Editing an antibody Fv against the Holliday junction resolvase RusA

The target is RusA, a prophage-encoded endonuclease: MNQTIEFFITMRVPTVTHQEKKVSVVNGKPHFYEPPELADARNKFETYFAPHRPEKPFTGTVRLMTKWLFPVTGKHRSGEYKATKPDTDNMIKLLKDVMTKLEFWGDDAQVASEITEKFWSDRQGIYVKIEKV

The starting antibody Fv is: VH: QVQLVQSGAEVKKPGASVKVSCKAFGYTSTRYLIHWVRQAPGQGLEWVGWIYVKLGITRYAQKFQGRVTMTRDTSISTAYMELSRLRSDDTAVYYCARYQGGTDPGIVSWGQGTMVTVSS VL: DIQMTQSPSSVSASVGDRVTIACQASQYIDSNLNWYQQRPGKAPQLLIYKASNLQSGVPSRFSGSGSGTDFTLTINSLQPEDFATYYCQQSEDGAYTFGGGTKLEIK

Computed backbone of the complex, before any changes:
């Protein structure tokens, strides 16, 4: 009841680049826009995560744990750490932005502890655990 | 304490659209999902989709993608479901329901249902 | 979308009997399964959330079990008010798929 939420999202894990916006020149001026692949990933996170939002946002200091699960290929085994692309830093940045928008917490600065792991797995998706520290 | 009250029954012709409303009473927050679930006469429950009232984020069942639109007006605590290009097999009672997330997930409050009849 | 298969589609039983209803998911859903009761002419009511947790106000003769893909609702010592239709519903992927229902009828 108190300060822990734990869930698993079954989804194909989106690939996200460093770039939050791209720039083009229109009439000699810069024009910033979100790439379609980033917009698609943001939308997927929003729609998959919204049902898991807490009734009240977490207050105080929180720990965010995520496990990013990719379907096994070739000679890899389920449960083995994945040491290949995609990079997790872009995925986590986007996810934290979405979770802040959905009010899992008031400000992502509250996430003082962040544990991110990437695995080969028989399942694909994202394991998430949020606990108050 | 939350009560969901839906708009009245509708009779429509094939090819038309219907818009059903769901007004929430006794709840001041907008931080909830409204689910839409339908039930054809003598049949089981069928999930249509949900809307997150605060932000207007939606998700629709694949079967209804392209024909359903869910919206809301937070100023009057009301959610809407619009189903277009109606056919006779869209005849059903349409329920709105409030989803409880977090540690105790589940649909905990249901509207009274709105009968939508599609006949030529 | 994740598919949910309920069995049996109907069952006849007497007051006092023990009834078991099965639900199977097309893929792994952990314990993200809810059970609902629908009496004739009424909206559904939540019985069980997260596979095994009784909703407030639900009699203890109801219980849920299972995880992964196979789930069971059990009603011990049936009462007259338990004759209704029961639905399972998954919430694993944010799409809220229902099973086909199991109608529990008096014998």
């Amino acid at each position: 009841m108190n300060q822990t939420i734990e869930f698993f999202i079954t989804m194909r894990v989106p690939t996200v680049t460093h770039q939050e916006k791209k720039v083009s020149v229109v009439n000699g001026k810069p024009h910033f826009y979100e790439p379609p692949e980033l917009a698609d990933a943001r939308n997927k996170f929003e729609t998959y995560f919204a049902p898991h939002r807490p009734e009240k946002p977490f207050t105080g200091t929180v720990r965010l744990m995520t496990k990013w699960l990719f379907p096994v290929t070739g000679k890899h085994r389920s449960g083995e750490y994945k040491a290949t692309k995609p990079d997790t830093d872009n995925m986590i940045k986007l996810l934290k932005d979405v979770m802040t928008k959905l009010e899992f917490w008031g400000d992502d600065a509250q996430v003082a502890s962040e544990i991110t792991e990437k695995f080969w797995s028989d399942r694909q998706g994202i394991y998430v655990k949020i606990e108050k520290v | 304490q939350v009560q969901l009250v839906q708009s009245g029954a509708e009779v429509k012709k094939p090819g038309a659209s219907v818009k059903v409303s769901c007004k929430a009473f006794g709840y001041t927050s907008t931080r909830y999902l409204i689910h839409w679930v339908r039930q054809a006469p003598g049949q089981g429950l069928e999930w249509v989709g949900w809307i997150y009232v605060k932000l207007g984020i939606t998700r629709y069942a694949q079967k209804f993608q392209g024909r359903v639109t869910m919206t809301r007006d937070t100023s009057i605590s009301t959610a809407y479901m619009e189903l277009s290009r109606l056919r006779s097999d869209d005849t059903a009672v349409y329920y709105c329901a409030r989803y409880q997330g977090g540690t105790d997930p589940g649909i905990v409050s249901w509207g009274q249902g709105t009968m939508v009849t599609v006949s030529s | 979308d994740i598919q949910m298969t309920q069995s049996p589609s109907s069952v006849s039983a007497s007051v006092g009997d023990r009834v078991t209803i099965a639900c199977q998911a097309s893929q792994y859903i952990d314990s993200n399964l809810n059970w609902y009761q629908q009496r004739p002419g009424k909206a559904p009511q939540l019985l069980i959330y997260k596979a095994s947790n009784l909703q407030s106000g639900v009699p203890s003769r109801f219980s849920g079990s299972g995880s992964g893909t196979d789930f069971t609702l059990t009603i011990n010592s049936l009462q007259p008010e338990d004759f209704a239709t029961y639905y399972c519903q998954q919430s694993e992927d944010g799409a809220y798929t229902f099973g086909g229902g199991t109608k529990l009828e008096i014998k």

Heavy- and light-chain residues carry H: and L:, target residues have no prefix, and numbering runs sequentially along each chain. Every structure and outcome here comes from computed models of the complex, with nothing measured.

The heavy chain covers a helix and loop spanning Glu46 to Pro57, along with Lys101 to Glu103. The light chain reaches Phe8 and Thr10 on a strand, as well as Pro51 and Arg123.

What happens with H:L55E + L:D30F, when the old leucine rests against Lys101 and the aspartate forms a salt bridge with Arg123? The modelled interface improves, and this becomes the working design. H:Glu55 still lies against Lys101, while L:Phe30 meets Glu6, Phe7, Phe8 and Tyr127. Aromatic packing may outweigh the lost salt bridge, though neither edit is tested alone.

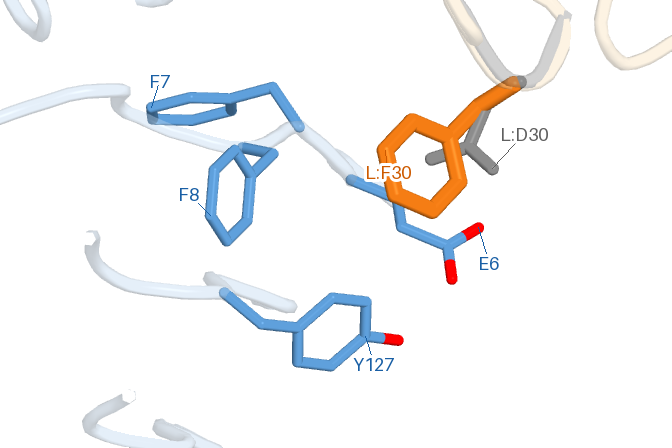
L:D30F beside Glu6, Phe7, Phe8 and Tyr127, with the old binder laid onto the new pose, the old side chain gray, the new orange and the target blue. These views use one predicted model apiece and draw its polar contacts as dashes; the text follows the consensus of the predictions, so the two can differ.

H:Arg31 pairs with Glu103 and hydrogen-bonds to the backbone of Pro54, Glu55 and Glu103, while H:Leu33 touches Pro51. How does H:R31V + H:L33K fare? It ranks far lower, and no reliable pose emerges. Valine cannot supply arginine's side-chain bonds, and lysine may be unwelcome near Arg53, so either could be responsible.

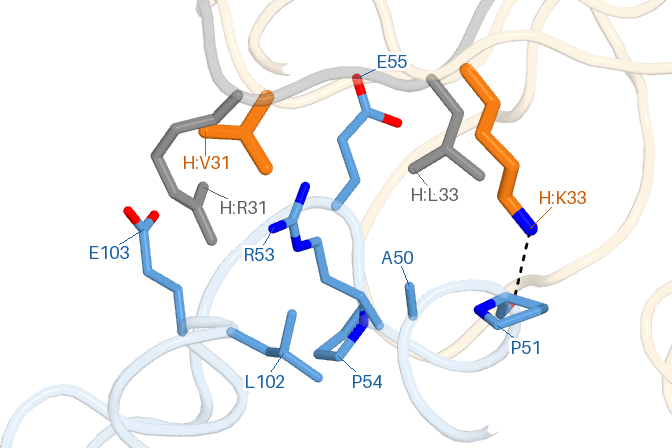
H:R31V + H:L33K near Pro51, Arg53, Pro54, Glu55 and Glu103.

What about H:K54E + H:G101L, replacing a lysine salt-bridged to Glu103 and a glycine that skims the stretch from Pro51 to Glu55? This variant is predicted to bind far worse, and its placement is uncertain. Glutamate might repel Glu103, or leucine might crowd the target loop.

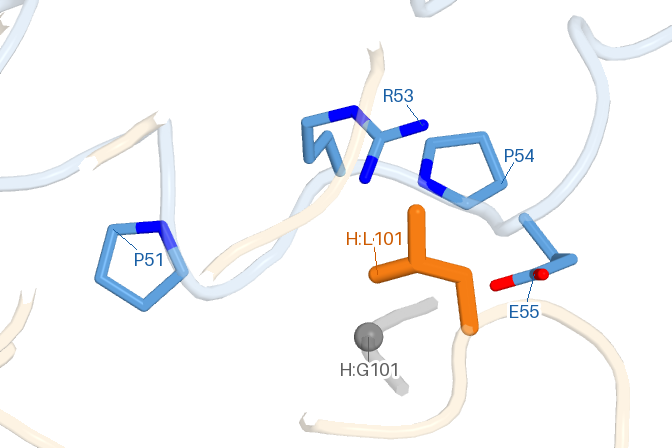
H:G101L laid onto the earlier design's pose, beside Pro51, Arg53, Pro54 and Glu55.

In CDR-L3, L:Glu92 touches Phe7 and hydrogen-bonds to Phe8's backbone and, through its own backbone, to His52. L:Gly94 only grazes Pro51. Where does L:E92Q + L:G94P land? It ranks higher, and both edits join the working design. L:Gln92 keeps the Phe8 bond and adds one to Thr10, while L:Pro94 settles against Tyr48. A neutral amide may suit this strand, and proline may steady the loop while adding nonpolar contact.

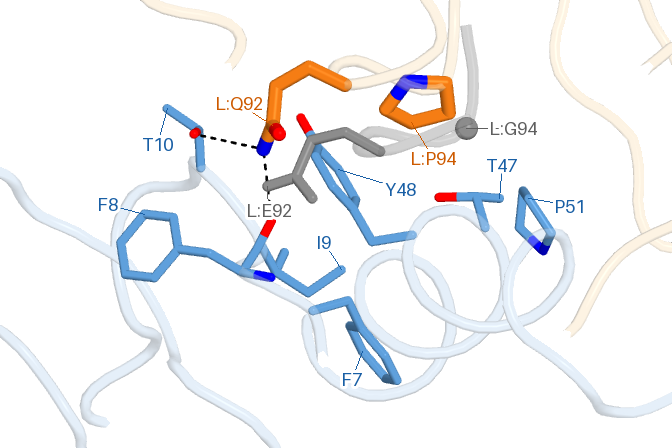
L:E92Q + L:G94P with Phe7, Phe8, Thr10, Tyr48 and Pro51.

H:Tyr99 leans on Pro51, so what follows when H:Y99G removes its ring? The result is a better predicted binder and the new working design. H:Gly99 hardly reaches Arg53, but further along CDR-H3, H:Gly102 gains hydrogen bonds with His52, and H:Thr103 bonds to the backbone of Glu6. Glycine probably lets the loop fit the target more closely.

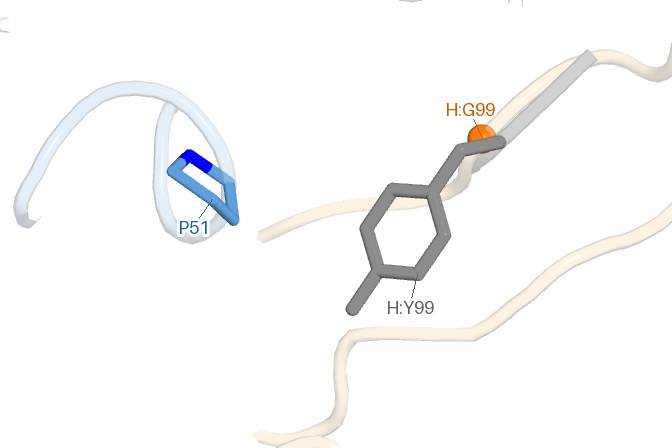
H:Y99G next to Pro51.

H:Tyr32 only brushes Arg53, whereas H:Trp50 covers Thr47, Ala50 and Pro51. What does H:Y32R + H:W50I do? The modelled interface deteriorates sharply. The pose shifts, and neither new residue holds a steady contact. Isoleucine is plausibly too small to replace the broad ring on the helix, although added positive charge near Arg53 could also matter.

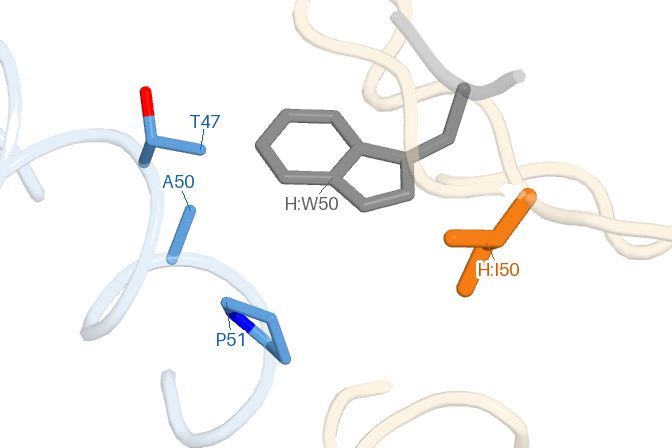
H:W50I beside Thr47, Ala50 and Pro51.

Does L:D93T matter, given that the aspartate scarcely touches Tyr48? The variant ranks lower and is set aside. L:Thr93 makes only glancing contact with Thr10 and Tyr48. Its neighbour L:Pro94 loses Thr47, but other packing is gained, so the contacts do not clearly explain this round.

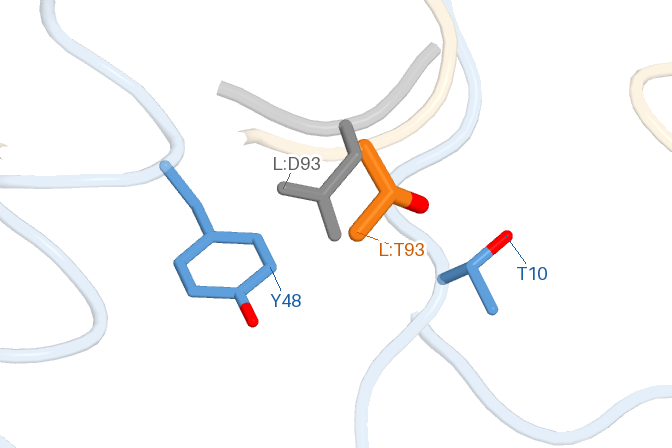
L:D93T near Thr10 and Tyr48.

H:Ile57 sits against Glu46. What comes of the bulkier H:I57W? Predicted binding is about the same, so isoleucine stays. Tryptophan keeps Glu46 and reaches Lys101 and Leu102, but contacts elsewhere come and go, with H:Arg31 leaving Pro57, for example. The gains and losses may simply cancel.

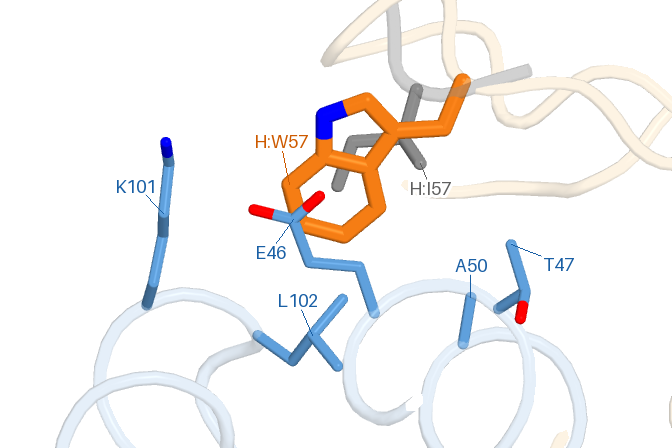
H:I57W among Glu46, Thr47, Ala50, Lys101 and Leu102.

How about H:Y32W + H:L33D, when the tyrosine grazes Arg53 and the leucine now nestles against Ala50, Pro51 and Arg53? This is a far poorer predicted binder. The pose moves, and H:Trp32 finds no stable partner. H:Asp33 does form a salt bridge with Arg53, but that may be poor compensation for burying a charge where leucine provides nonpolar packing.

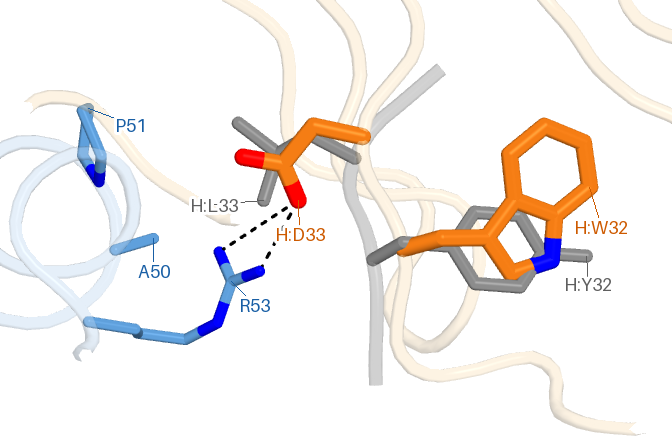
H:Y32W + H:L33D with Ala50, Pro51 and Arg53.

H:W50Q + H:K54R changes the tryptophan over Thr47, Ala50 and Pro51 and the lysine paired with Glu103. What should we expect? The variant ranks far lower, with no dependable pose to inspect. Since arginine preserves the charge, the missing ring is the likelier cause, in line with the round containing H:W50I, though neither round isolates it.

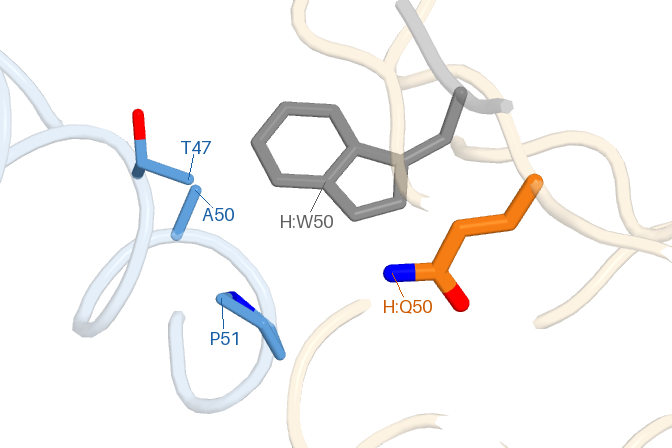
H:W50Q beside Thr47, Ala50 and Pro51.

And if H:Y32Q + H:K54Y replaces the tyrosine bordering Arg53 and that same lysine at Glu103? The ranking hardly moves, and the working design stands. H:Gln32 has no lasting contact and H:Tyr54 just brushes Glu103. New hydrogen bonds from H:Tyr52 to Arg53 and Glu103 may offset the lost salt bridge.

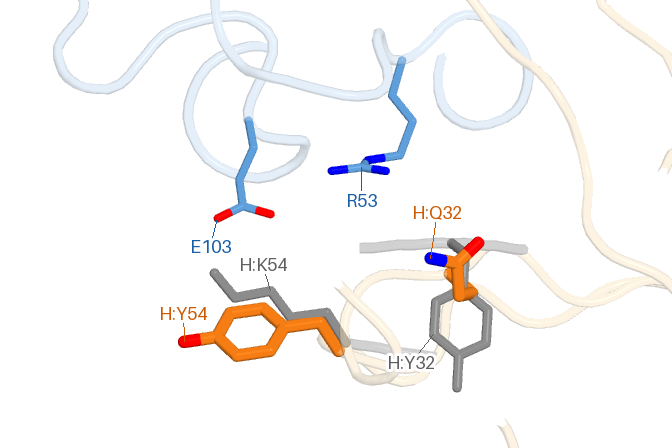
H:Y32Q + H:K54Y near Arg53 and Glu103.

H:Tyr52 itself lies against Arg53 and Leu102. What happens when H:Y52W + H:K54N changes it along with the salt-bridging lysine? The variant ranks about level and is not carried forward. H:Trp52 extends to Lys101 and Glu103, and H:Asn54 hydrogen-bonds to Glu103. However, H:Arg31 loses its bonds to the backbone of Pro54, Glu55 and Glu103, perhaps cancelling any benefit.

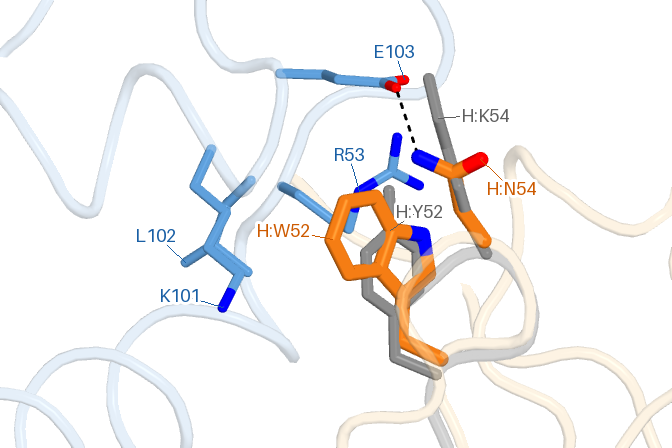
H:Y52W + H:K54N with Arg53, Lys101, Leu102 and Glu103.

H:Thr103 hydrogen-bonds to Glu6's backbone, and L:Gln92 to Thr10 and Phe8's backbone. Which way does H:T103S + L:Q92E go? It is predicted to bind worse. H:Ser103 merely skims Gln3 and Ile5. L:Glu92 keeps the Phe8 bond and regains Phe7 and His52, but gives up Thr10. Lost hydrogen bonding along the strand is a plausible cause, through either edit.

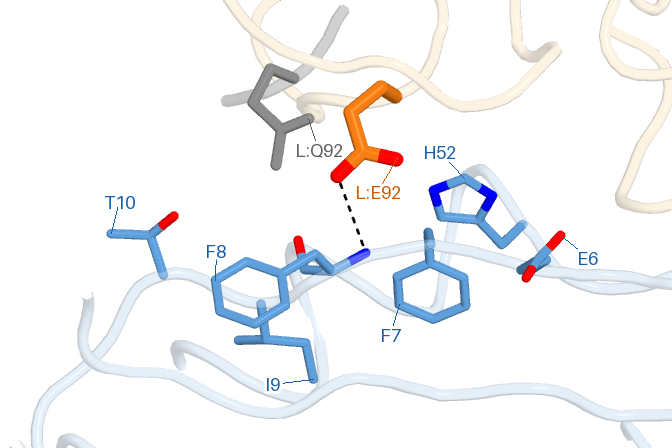
L:Q92E beside Phe7, Phe8, Thr10 and His52.

What of H:I57L + H:G101T, where isoleucine touches Glu46 and glycine passes lightly over Pro51, His52, Arg53 and Glu55? The modelled interface deteriorates, so neither edit is kept. H:Leu57 meets Glu46 and Thr47, and H:Thr101 rests on Arg53, which does not explain the decline. As with H:G101L, the loop may miss glycine's small size or flexibility.

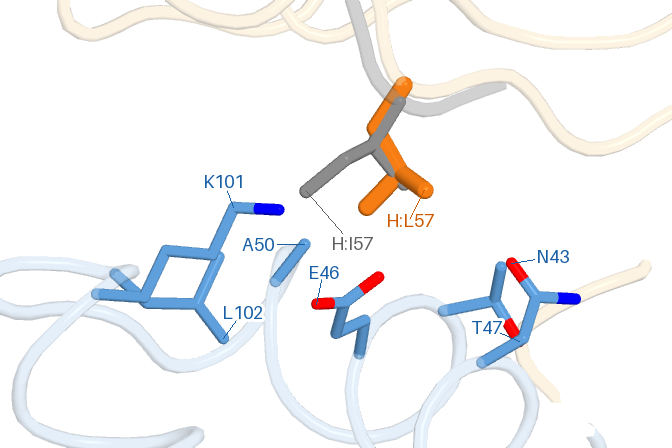
H:I57L near Glu46, Thr47, Ala50, Lys101 and Leu102.

The best design overall carries H:L55E + H:Y99G + L:D30F + L:E92Q + L:G94P. It ranks far higher than the start, and its interface is predicted with confidence.

Its sequence is: VH: QVQLVQSGAEVKKPGASVKVSCKAFGYTSTRYLIHWVRQAPGQGLEWVGWIYVKEGITRYAQKFQGRVTMTRDTSISTAYMELSRLRSDDTAVYYCARGQGGTDPGIVSWGQGTMVTVSS VL: DIQMTQSPSSVSASVGDRVTIACQASQYIFSNLNWYQQRPGKAPQLLIYKASNLQSGVPSRFSGSGSGTDFTLTINSLQPEDFATYYCQQSQDPAYTFGGGTKLEIK

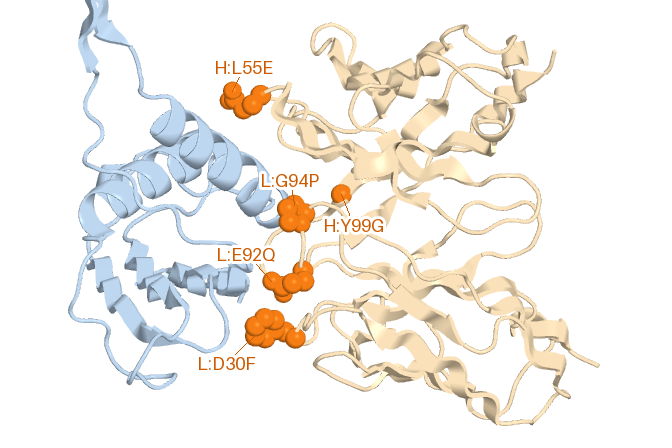
The whole final complex, with RusA pale blue, the binder pale orange and side chains that differ from the start as orange spheres.

What, then, does RusA want from a binder? On the helix at Thr47, Ala50 and Pro51, the predictions favor nonpolar cover from a broad ring at H:Trp50 and an aliphatic side chain at H:Leu33, with L:Pro94 alongside at Tyr48. They favor a long, positive hydrogen-bond donor at H:Arg31 for Glu103 and the nearby loop backbone. Along the strand, they prefer aromatic L:Phe30 and the neutral hydrogen bonding of L:Gln92 and H:Thr103. In CDR-H3, they favor the small H:Gly99, the only gain traced to a single edit, and probably H:Gly101.

H:Tyr52, H:Lys54 and H:Ile57 accept some substitutions without predicted gain. Judging from paired edits, the things to avoid are shrinking H:Trp50, putting a charge in place of H:Leu33, removing H:Arg31, adding bulk at H:Gly101 and facing Glu103 with another acid.